# Tuning a minibinder against a DUF1318 protein

The target was a DUF1318 domain-containing protein from Gammaproteobacteria, and the sequence used may represent just one domain of it.

Target sequence: MKASKLLVTFTALSMAFSAWALSLDSAKNQGLVGETASGYLAAVSSNAQVQALIDDVNAKRKAKYQQLAKKNGISLSQVEALAGKKAIEKTAKGHYVKVNGSWVKK

The binding site was mostly helical. Lysines and other polar residues lay among nonpolar ones such as Leu68, Leu82 and Ala83, with a short loop at Gly73 and Ile74. Facing it was a minibinder of 94 residues.

Starting binder: EEEEEEEEESESEFVRRMRRLFRAYLRRVRREGGGDEALPRFLAEAIEYYMELSDEDQRFFLSELREMYKEGKLDPRLYKALLDIIASLDDMFQ

Backbone model:
Amino acid sequence: MKASKLLVTFTALSMAFSAWALSLDSAKNQGLVGETASGYLAAVSSNAQVQALIDDVNAKRKAKYQQLAKKNGISLSQVEALAGKKAIEKTAKGHYVKVNGSWVKK
Amino acid sequence: EEEEEEEEESESEFVRRMRRLFRAYLRRVRREGGGDEALPRFLAEAIEYYMELSDEDQRFFLSELREMYKEGKLDPRLYKALLDIIASLDDMFQ
């Protein structure tokens, strides 16, 4: 059975390929993603490219939030909430933020 | 333009609110019996306050924070932690 070797190789190539498909700035300009109070991106309009971007950005953000929380002795959830407030505050006019479960254009 | 030089001794409403924040922290430390245990809670509260300020008031907040640190009126660990958290978040969402 050789399916497991092929699957591992294909998965690695897919992850690298996804990193090149759609930029965060482009996704925000097109109204495809937005910032949330959680400190993480969410899809306004989802497809495979959008979800791959969100997964990549959010994984990198979580790693940074964990690092900052540990370094300063505060909880991950506190860092995430602070980051979410900052992300929403800094969102450019015309881009989406999620407020009380609904998407609002800034 | 230096028409506001005569106000150097008067306390702005912003500075008064900022000092109330830090006084509330000190009162909490005395009531809870441990400065080190209160630091993480205060950090979260201070950063939340900072994040709600305008860009101009954020710069003024950092300036006043530095002044308090220079005067020995601010715990060095609190100052350095606030700067680290603020700078890290600003860098992420520039």

The starting binder met the target mainly through its third and fifth helices and its C-terminal tail. A script chose replacements, and each design was compared with the template, meaning the best binder up to that point. All the structures and effects on binding described here came from prediction, not from laboratory experiments.

## The third helix and its surroundings

The first design changed binder glutamate 48 to aspartate, at a third-helix position that had made no consistent contact with the target. Predicted binding stayed about the same, and the starting binder remained the template. The shorter acid formed a hydrogen bond with target Gln78, but an exposed bond like this may gain little over bonding to water.

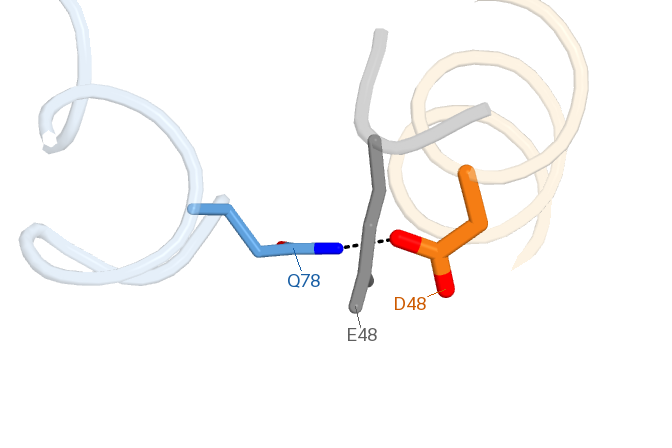
Binder glutamate 48 to aspartate beside target Gln78, with the old side chain in gray, the new one in orange and target residues in blue. In every panel, a dashed line is a polar contact in that particular model; the description keeps to bonds found in a majority of the models.

The next design combined proline 40 to alanine with aspartate 90 to glutamine. In the third helix, Pro40 had grazed target Gly73 and Ile74, while in the fifth, Asp90 had rested against target Lys86 and formed a salt bridge with it. The pair was computed to be neutral and was not kept. Ala40 settled against Gly73, and Gln90 still touched Lys86 without the charge pairing. Either both changes mattered little or they offset each other.

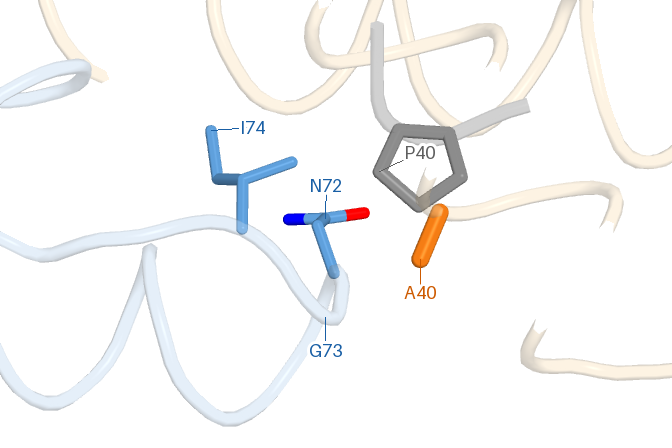
Binder proline 40 to alanine, with target Asn72, Gly73 and Ile74.

In the fourth helix came glutamine 58 to tryptophan, where the glutamine had only brushed target Lys86 and Glu89. This design was about level with the template by the score. The large ring hardly reached Lys86, suggesting that it found no pocket to fill. Elsewhere, binder Tyr50 met target Lys85 and binder Asp90 paired with target Lys90, without a net benefit.

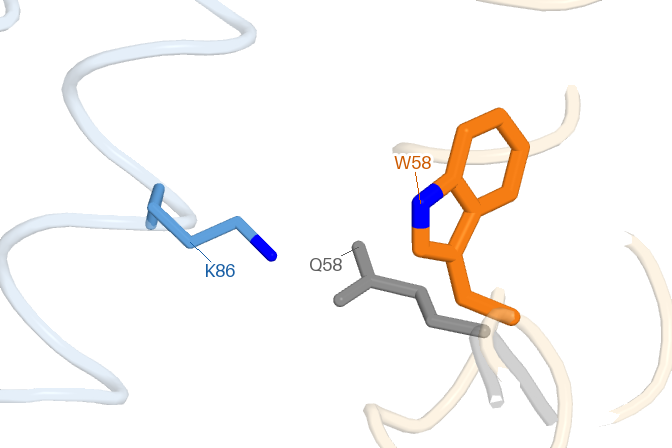
Binder glutamine 58 to tryptophan, with target Lys86.

Leucine 43 to alanine shortened a third-helix side chain that had leaned on target Ile74. Affinity was expected to be essentially unchanged, and the leucine stayed. Ala43 had no lasting contact with the target, so in this template the nonpolar contact with Ile74 appeared dispensable.

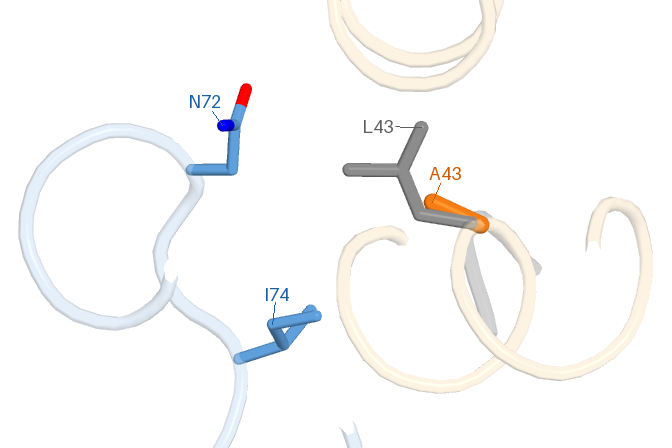
Binder leucine 43 to alanine, with target Asn72 and Ile74.

Alanine 44 to threonine was then tried with leucine 53 to isoleucine. Ala44, in the third helix, had lightly touched target Gln78, and Leu53 sat in a loop with no regular target contact. The result was a better predicted binder and became the template. Thr44 skimmed both Gln78 and Leu82 of the target, while Ile53 stayed out of the interface. Binder Ala81 also gained contact with target Asn72, and binder Leu89 with target Lys86. A subtle reseating of the helices may have helped, but neither replacement could be credited alone.

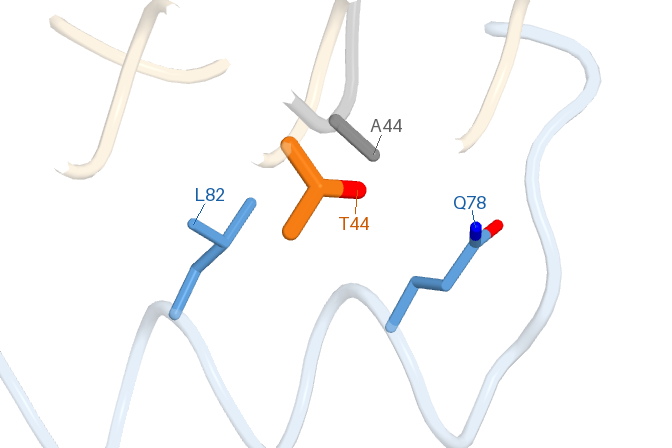
Binder alanine 44 to threonine, with target Gln78 and Leu82.

## The end of the fifth helix

Serine 88 to glutamine and leucine 89 to alanine altered neighboring binder residues. Ser88 had lain against target Leu68, and Leu89 against target Leu82, Ala83 and Lys86. This design was predicted to bind much more weakly and was dropped. Gln88 still met Leu68, but Ala89 reached only Lys86. Uncovering the nonpolar patch at Leu82 and Ala83 was a plausible cost, although the bulkier glutamine may have contributed.

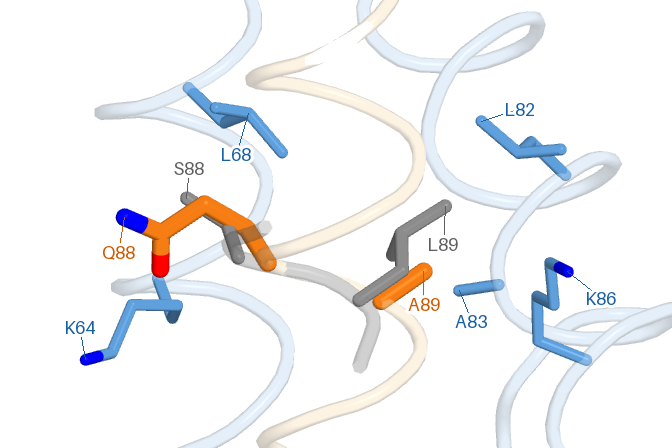
Binder leucine 89 to alanine and serine 88 to glutamine, with target Lys64, Leu68, Leu82, Ala83 and Lys86.

Another design joined aspartate 90 to tryptophan with glutamine 94 to serine. Binder Asp90 had held its salt bridge to target Lys86, and the terminal Gln94 had just reached target Lys90. The prediction barely moved, so the template stood. Trp90 lay along Lys86, and Ser94 remained marginal. Binder Pro40 gained contact with target Ile74, while binder Leu89 lost Lys86. A lysine offers a hydrocarbon stem as well as a charge, so contact with the ring may have compensated for the missing bridge.

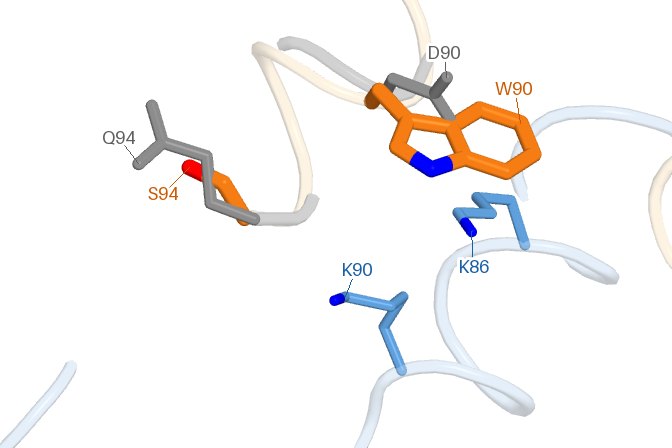
Binder aspartate 90 to tryptophan and glutamine 94 to serine, with target Lys86 and Lys90.

Glutamate 48 to tryptophan and leucine 89 to tryptophan came together. In this template, Glu48 had touched target Lys85, and Leu89 had covered target Leu82, Ala83 and Lys86. The combination was computed to be strongly unfavorable and was discarded. Trp48 met Leu82 as well as Lys85, and Trp89 kept the leucine's partners. However, binder Asp84 lost its hydrogen bond to target Asn72, and binder Asp90 its salt bridge to Lys86. One or both rings probably took up too much room, disturbing the polar contacts around them.

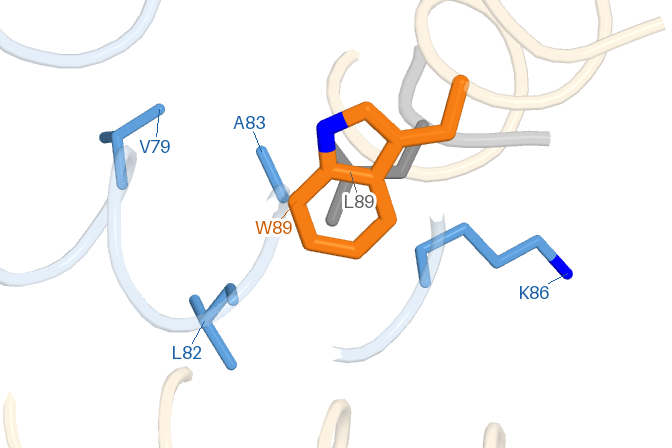
Binder leucine 89 to tryptophan, with target Val79, Leu82, Ala83 and Lys86.

## Around the target's loop

Proline 40 to alanine returned, this time alone, with the proline still only glancing off target Gly73 and Ile74. The replacement was expected to enhance affinity and entered the template. Ala40 nestled against Ile74, while binder Leu89 lost contact with target Lys86. Alanine is compact and restores the backbone hydrogen-bond donor that proline lacks, which may have eased the helix into place. The earlier neutral result had involved a second replacement and a different template.

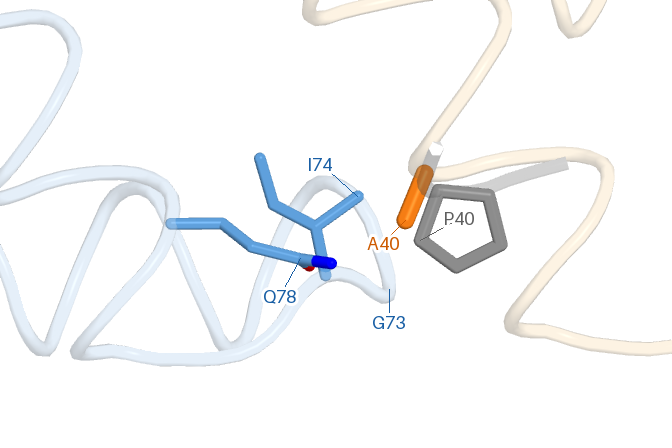
Binder proline 40 to alanine, with target Gly73, Ile74 and Gln78.

The following design carried aspartate 36 to tyrosine and alanine 81 to serine. Asp36, in the third helix, had faintly touched target Gly73, and Ala81, in the fifth, had sat against target Asn72. It was a far poorer predicted binder and was set aside. Tyr36 only skimmed Gly73 and Ile74, whereas Ser81 kept the Asn72 contact and added a hydrogen bond. These contacts did not explain the decline.

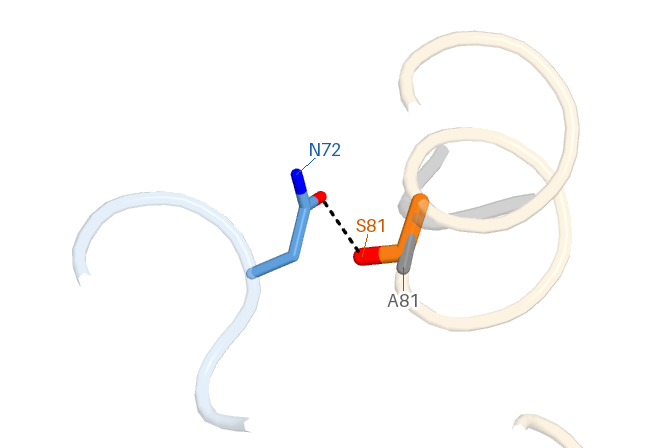
Binder alanine 81 to serine, with target Asn72.

Alanine 81 to leucine tested that same contact with target Asn72 in isolation. By the score it was inferior, and the alanine was retained. Leu81 also pressed against Asn72 but found no new partner. A large, greasy side chain was probably a poor match for the nearby polar amide.

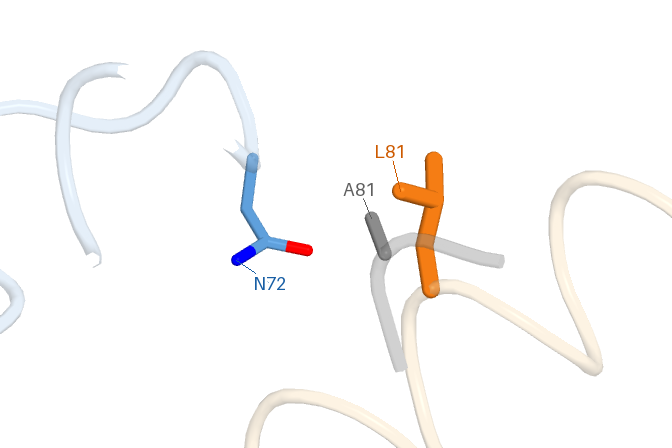
Binder alanine 81 to leucine, with target Asn72.

Leucine 43 to alanine was tried again, now on a template where the leucine only brushed target Asn72 and Ile74. Predicted binding was far weaker, so Leu43 stayed. Ala43 scarcely reached Ile74, binder Ile85 came into contact with that residue, and binder Met51 lost target Lys85. The leucine's own light contacts could hardly account for this. It may have helped position the helices once residues 40, 44 and 53 had changed, a reminder that tolerance in one template need not transfer to another.

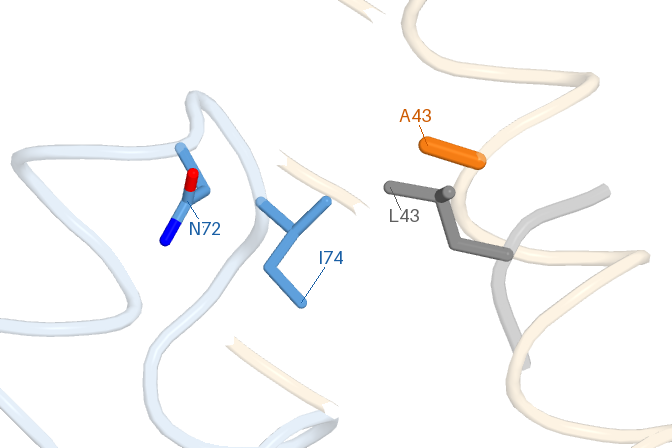
Binder leucine 43 to alanine, with target Asn72 and Ile74.

Alanine 40 to threonine was paired with leucine 89 to isoleucine. Ala40 had been resting on target Ile74, and Leu89 on target Leu82 and Ala83. Together they were expected to reduce affinity, and neither was adopted. Thr40 merely grazed target Gly73, while Ile89 added target Tyr65, Leu68 and Lys86 to its neighbors. Binder Ile85 picked up Ile74, but binder Glu52 lost a salt bridge to target Lys85. Both new side chains branch close to the backbone, which suits helices less well and may have outweighed the broader contact.

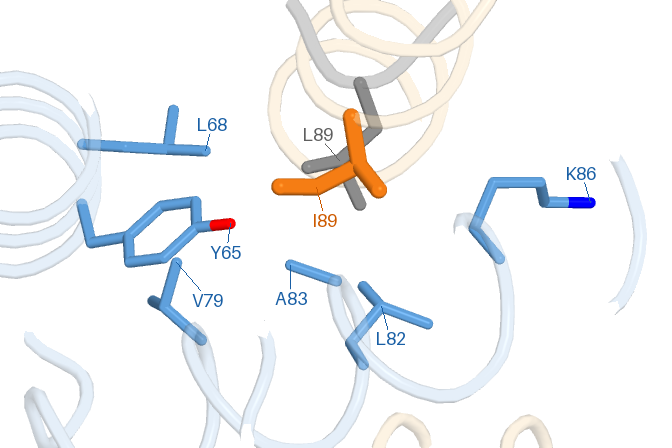
Binder leucine 89 to isoleucine, with target Tyr65, Leu68, Val79, Leu82, Ala83 and Lys86.

## The tail and the fourth helix

In the binder's tail, phenylalanine 93 to aspartate replaced a ring that had lain among target Arg61, Ala83, Lys86, Ala87 and Lys90. This was computed to be highly unfavorable, and the template was left alone. Asp93 formed a salt bridge with Arg61 and touched target Leu24, but it also approached the similarly negative target Glu35. The ring had apparently filled a hollow lined by alanines and the stems of basic side chains, and a charge pair could not substitute for that.

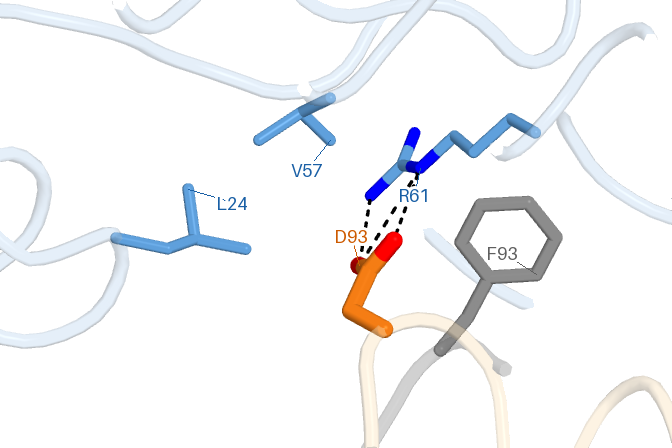
Binder phenylalanine 93 to aspartate, with target Leu24, Val57 and Arg61.

Phenylalanine 60 to leucine changed a fourth-helix residue that had not reliably touched the target. It made no appreciable difference to predicted binding and was not carried forward. Leu60 also stayed clear of the target, and as another nonpolar residue it presumably served the binder's fold about as well.

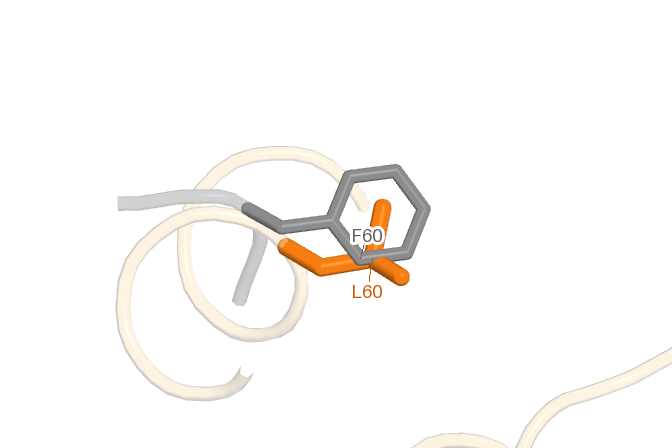
Binder phenylalanine 60 to leucine, with no target residue near enough to be drawn.

Isoleucine 85 to leucine accompanied phenylalanine 93 to valine. Ile85, in the fifth helix, had contacted target Leu68 and Asn72, while Phe93 had occupied its hollow beside target Arg61 and Ala87. The design was markedly inferior by the score and went no further. Leu85 kept the same partners, but Val93 met only target Lys90. Binder Glu52 lost its bridge to target Lys85, and binder Asp84 its hydrogen bond to Asn72. Valine was probably too small for the hollow, though a contribution from Leu85 could not be excluded.

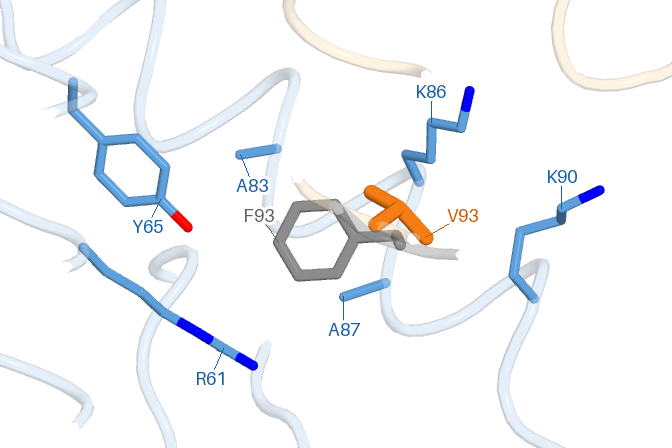
Binder phenylalanine 93 to valine, with target Arg61, Tyr65, Ala83, Lys86, Ala87 and Lys90.

## Along the target's Leu82 and Asn72

Methionine 51 to isoleucine altered a third-helix residue that had lain across target Leu82, Lys85 and Lys86. The new design was predicted to bind more tightly and took over as the template. Ile51 kept those contacts and extended to target Glu89. Binder Asp55 gained a salt bridge with target Lys90, as binder Phe93 lost touch with that lysine. The stiffer isoleucine may have offered the same nonpolar cover while giving up less flexibility on binding.

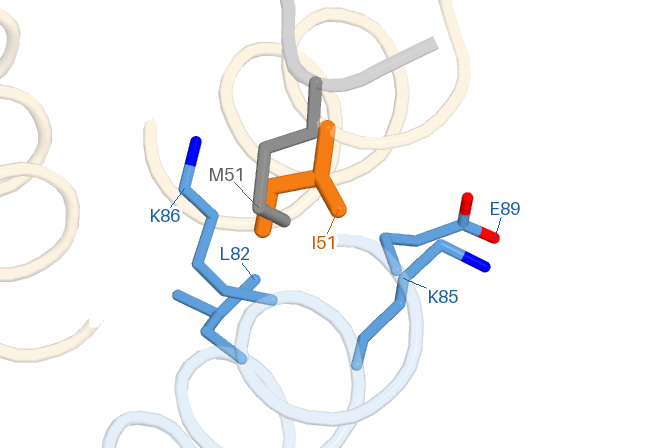
Binder methionine 51 to isoleucine, with target Leu82, Lys85, Lys86 and Glu89.

Isoleucine 47 to valine was combined with alanine 81 to serine. Ile47, in the third helix, had rested on target Leu82, and Ala81 on target Asn72. This proved a better predicted binder, and both replacements were kept. Val47 still reached Leu82, and Ser81 again hydrogen-bonded to Asn72, although binder Ala40 lost its contact with target Ile74. A small hydroxyl-bearing side chain plausibly suited the amide, but the serine was never tested alone. Its presence here did cast suspicion on Tyr36 in the earlier pairing.

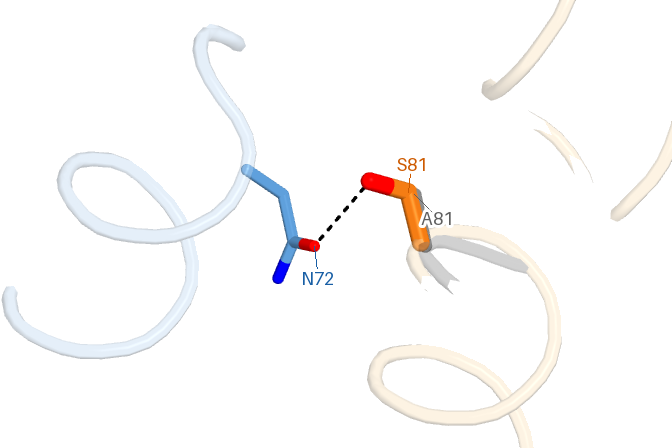
Binder alanine 81 to serine, with target Asn72.

## The resulting interface

That last design was the best overall, a far better predicted binder than the start, with a confidently modelled interface. It carried the new residues Ala40, Thr44, Val47, Ile51, Ile53 and Ser81.

Final binder: EEEEEEEEESESEFVRRMRRLFRAYLRRVRREGGGDEALARFLTEAVEYYIEISDEDQRFFLSELREMYKEGKLDPRLYKSLLDIIASLDDMFQ

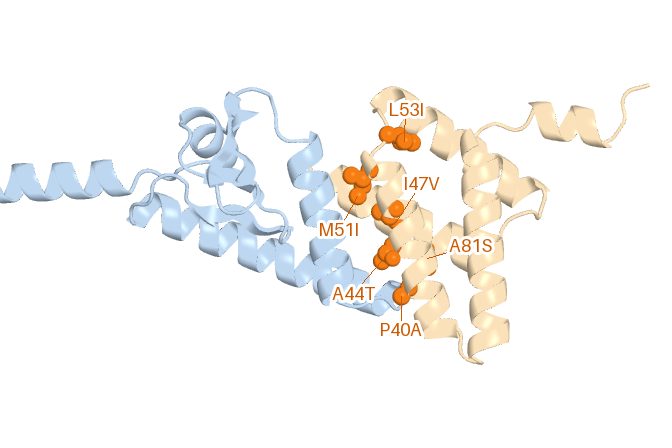
The final complex, with the target in pale blue, the binder in pale orange and side chains that differ from the start as orange spheres.

The predictions favored moderate-sized nonpolar side chains around target Leu82 and Ala83, supplied by binder Val47, Ile51 and Leu89. Every design that replaced Leu89 was computed to be worse, though each also carried another change. At the tail, they favored the aromatic Phe93 over small or charged residues, with binder Met92, never varied, lying against target Arg61, Lys64 and Tyr65.

Near the target's loop, the predictions favored alanine at binder position 40, leucine at 43, and a small residue at 81, where serine could bond to target Asn72. Around the rim, binder Glu52, Asp55, Asp84 and Asp90 paired with target Lys85, Lys90, Lys71 and Lys86, respectively, although the Asp90 bridge seemed replaceable. The modelled outcomes argued against adding bulk at 81 or 89, shrinking 43, 89 or 93, and trading a well-fitted nonpolar contact for a salt bridge.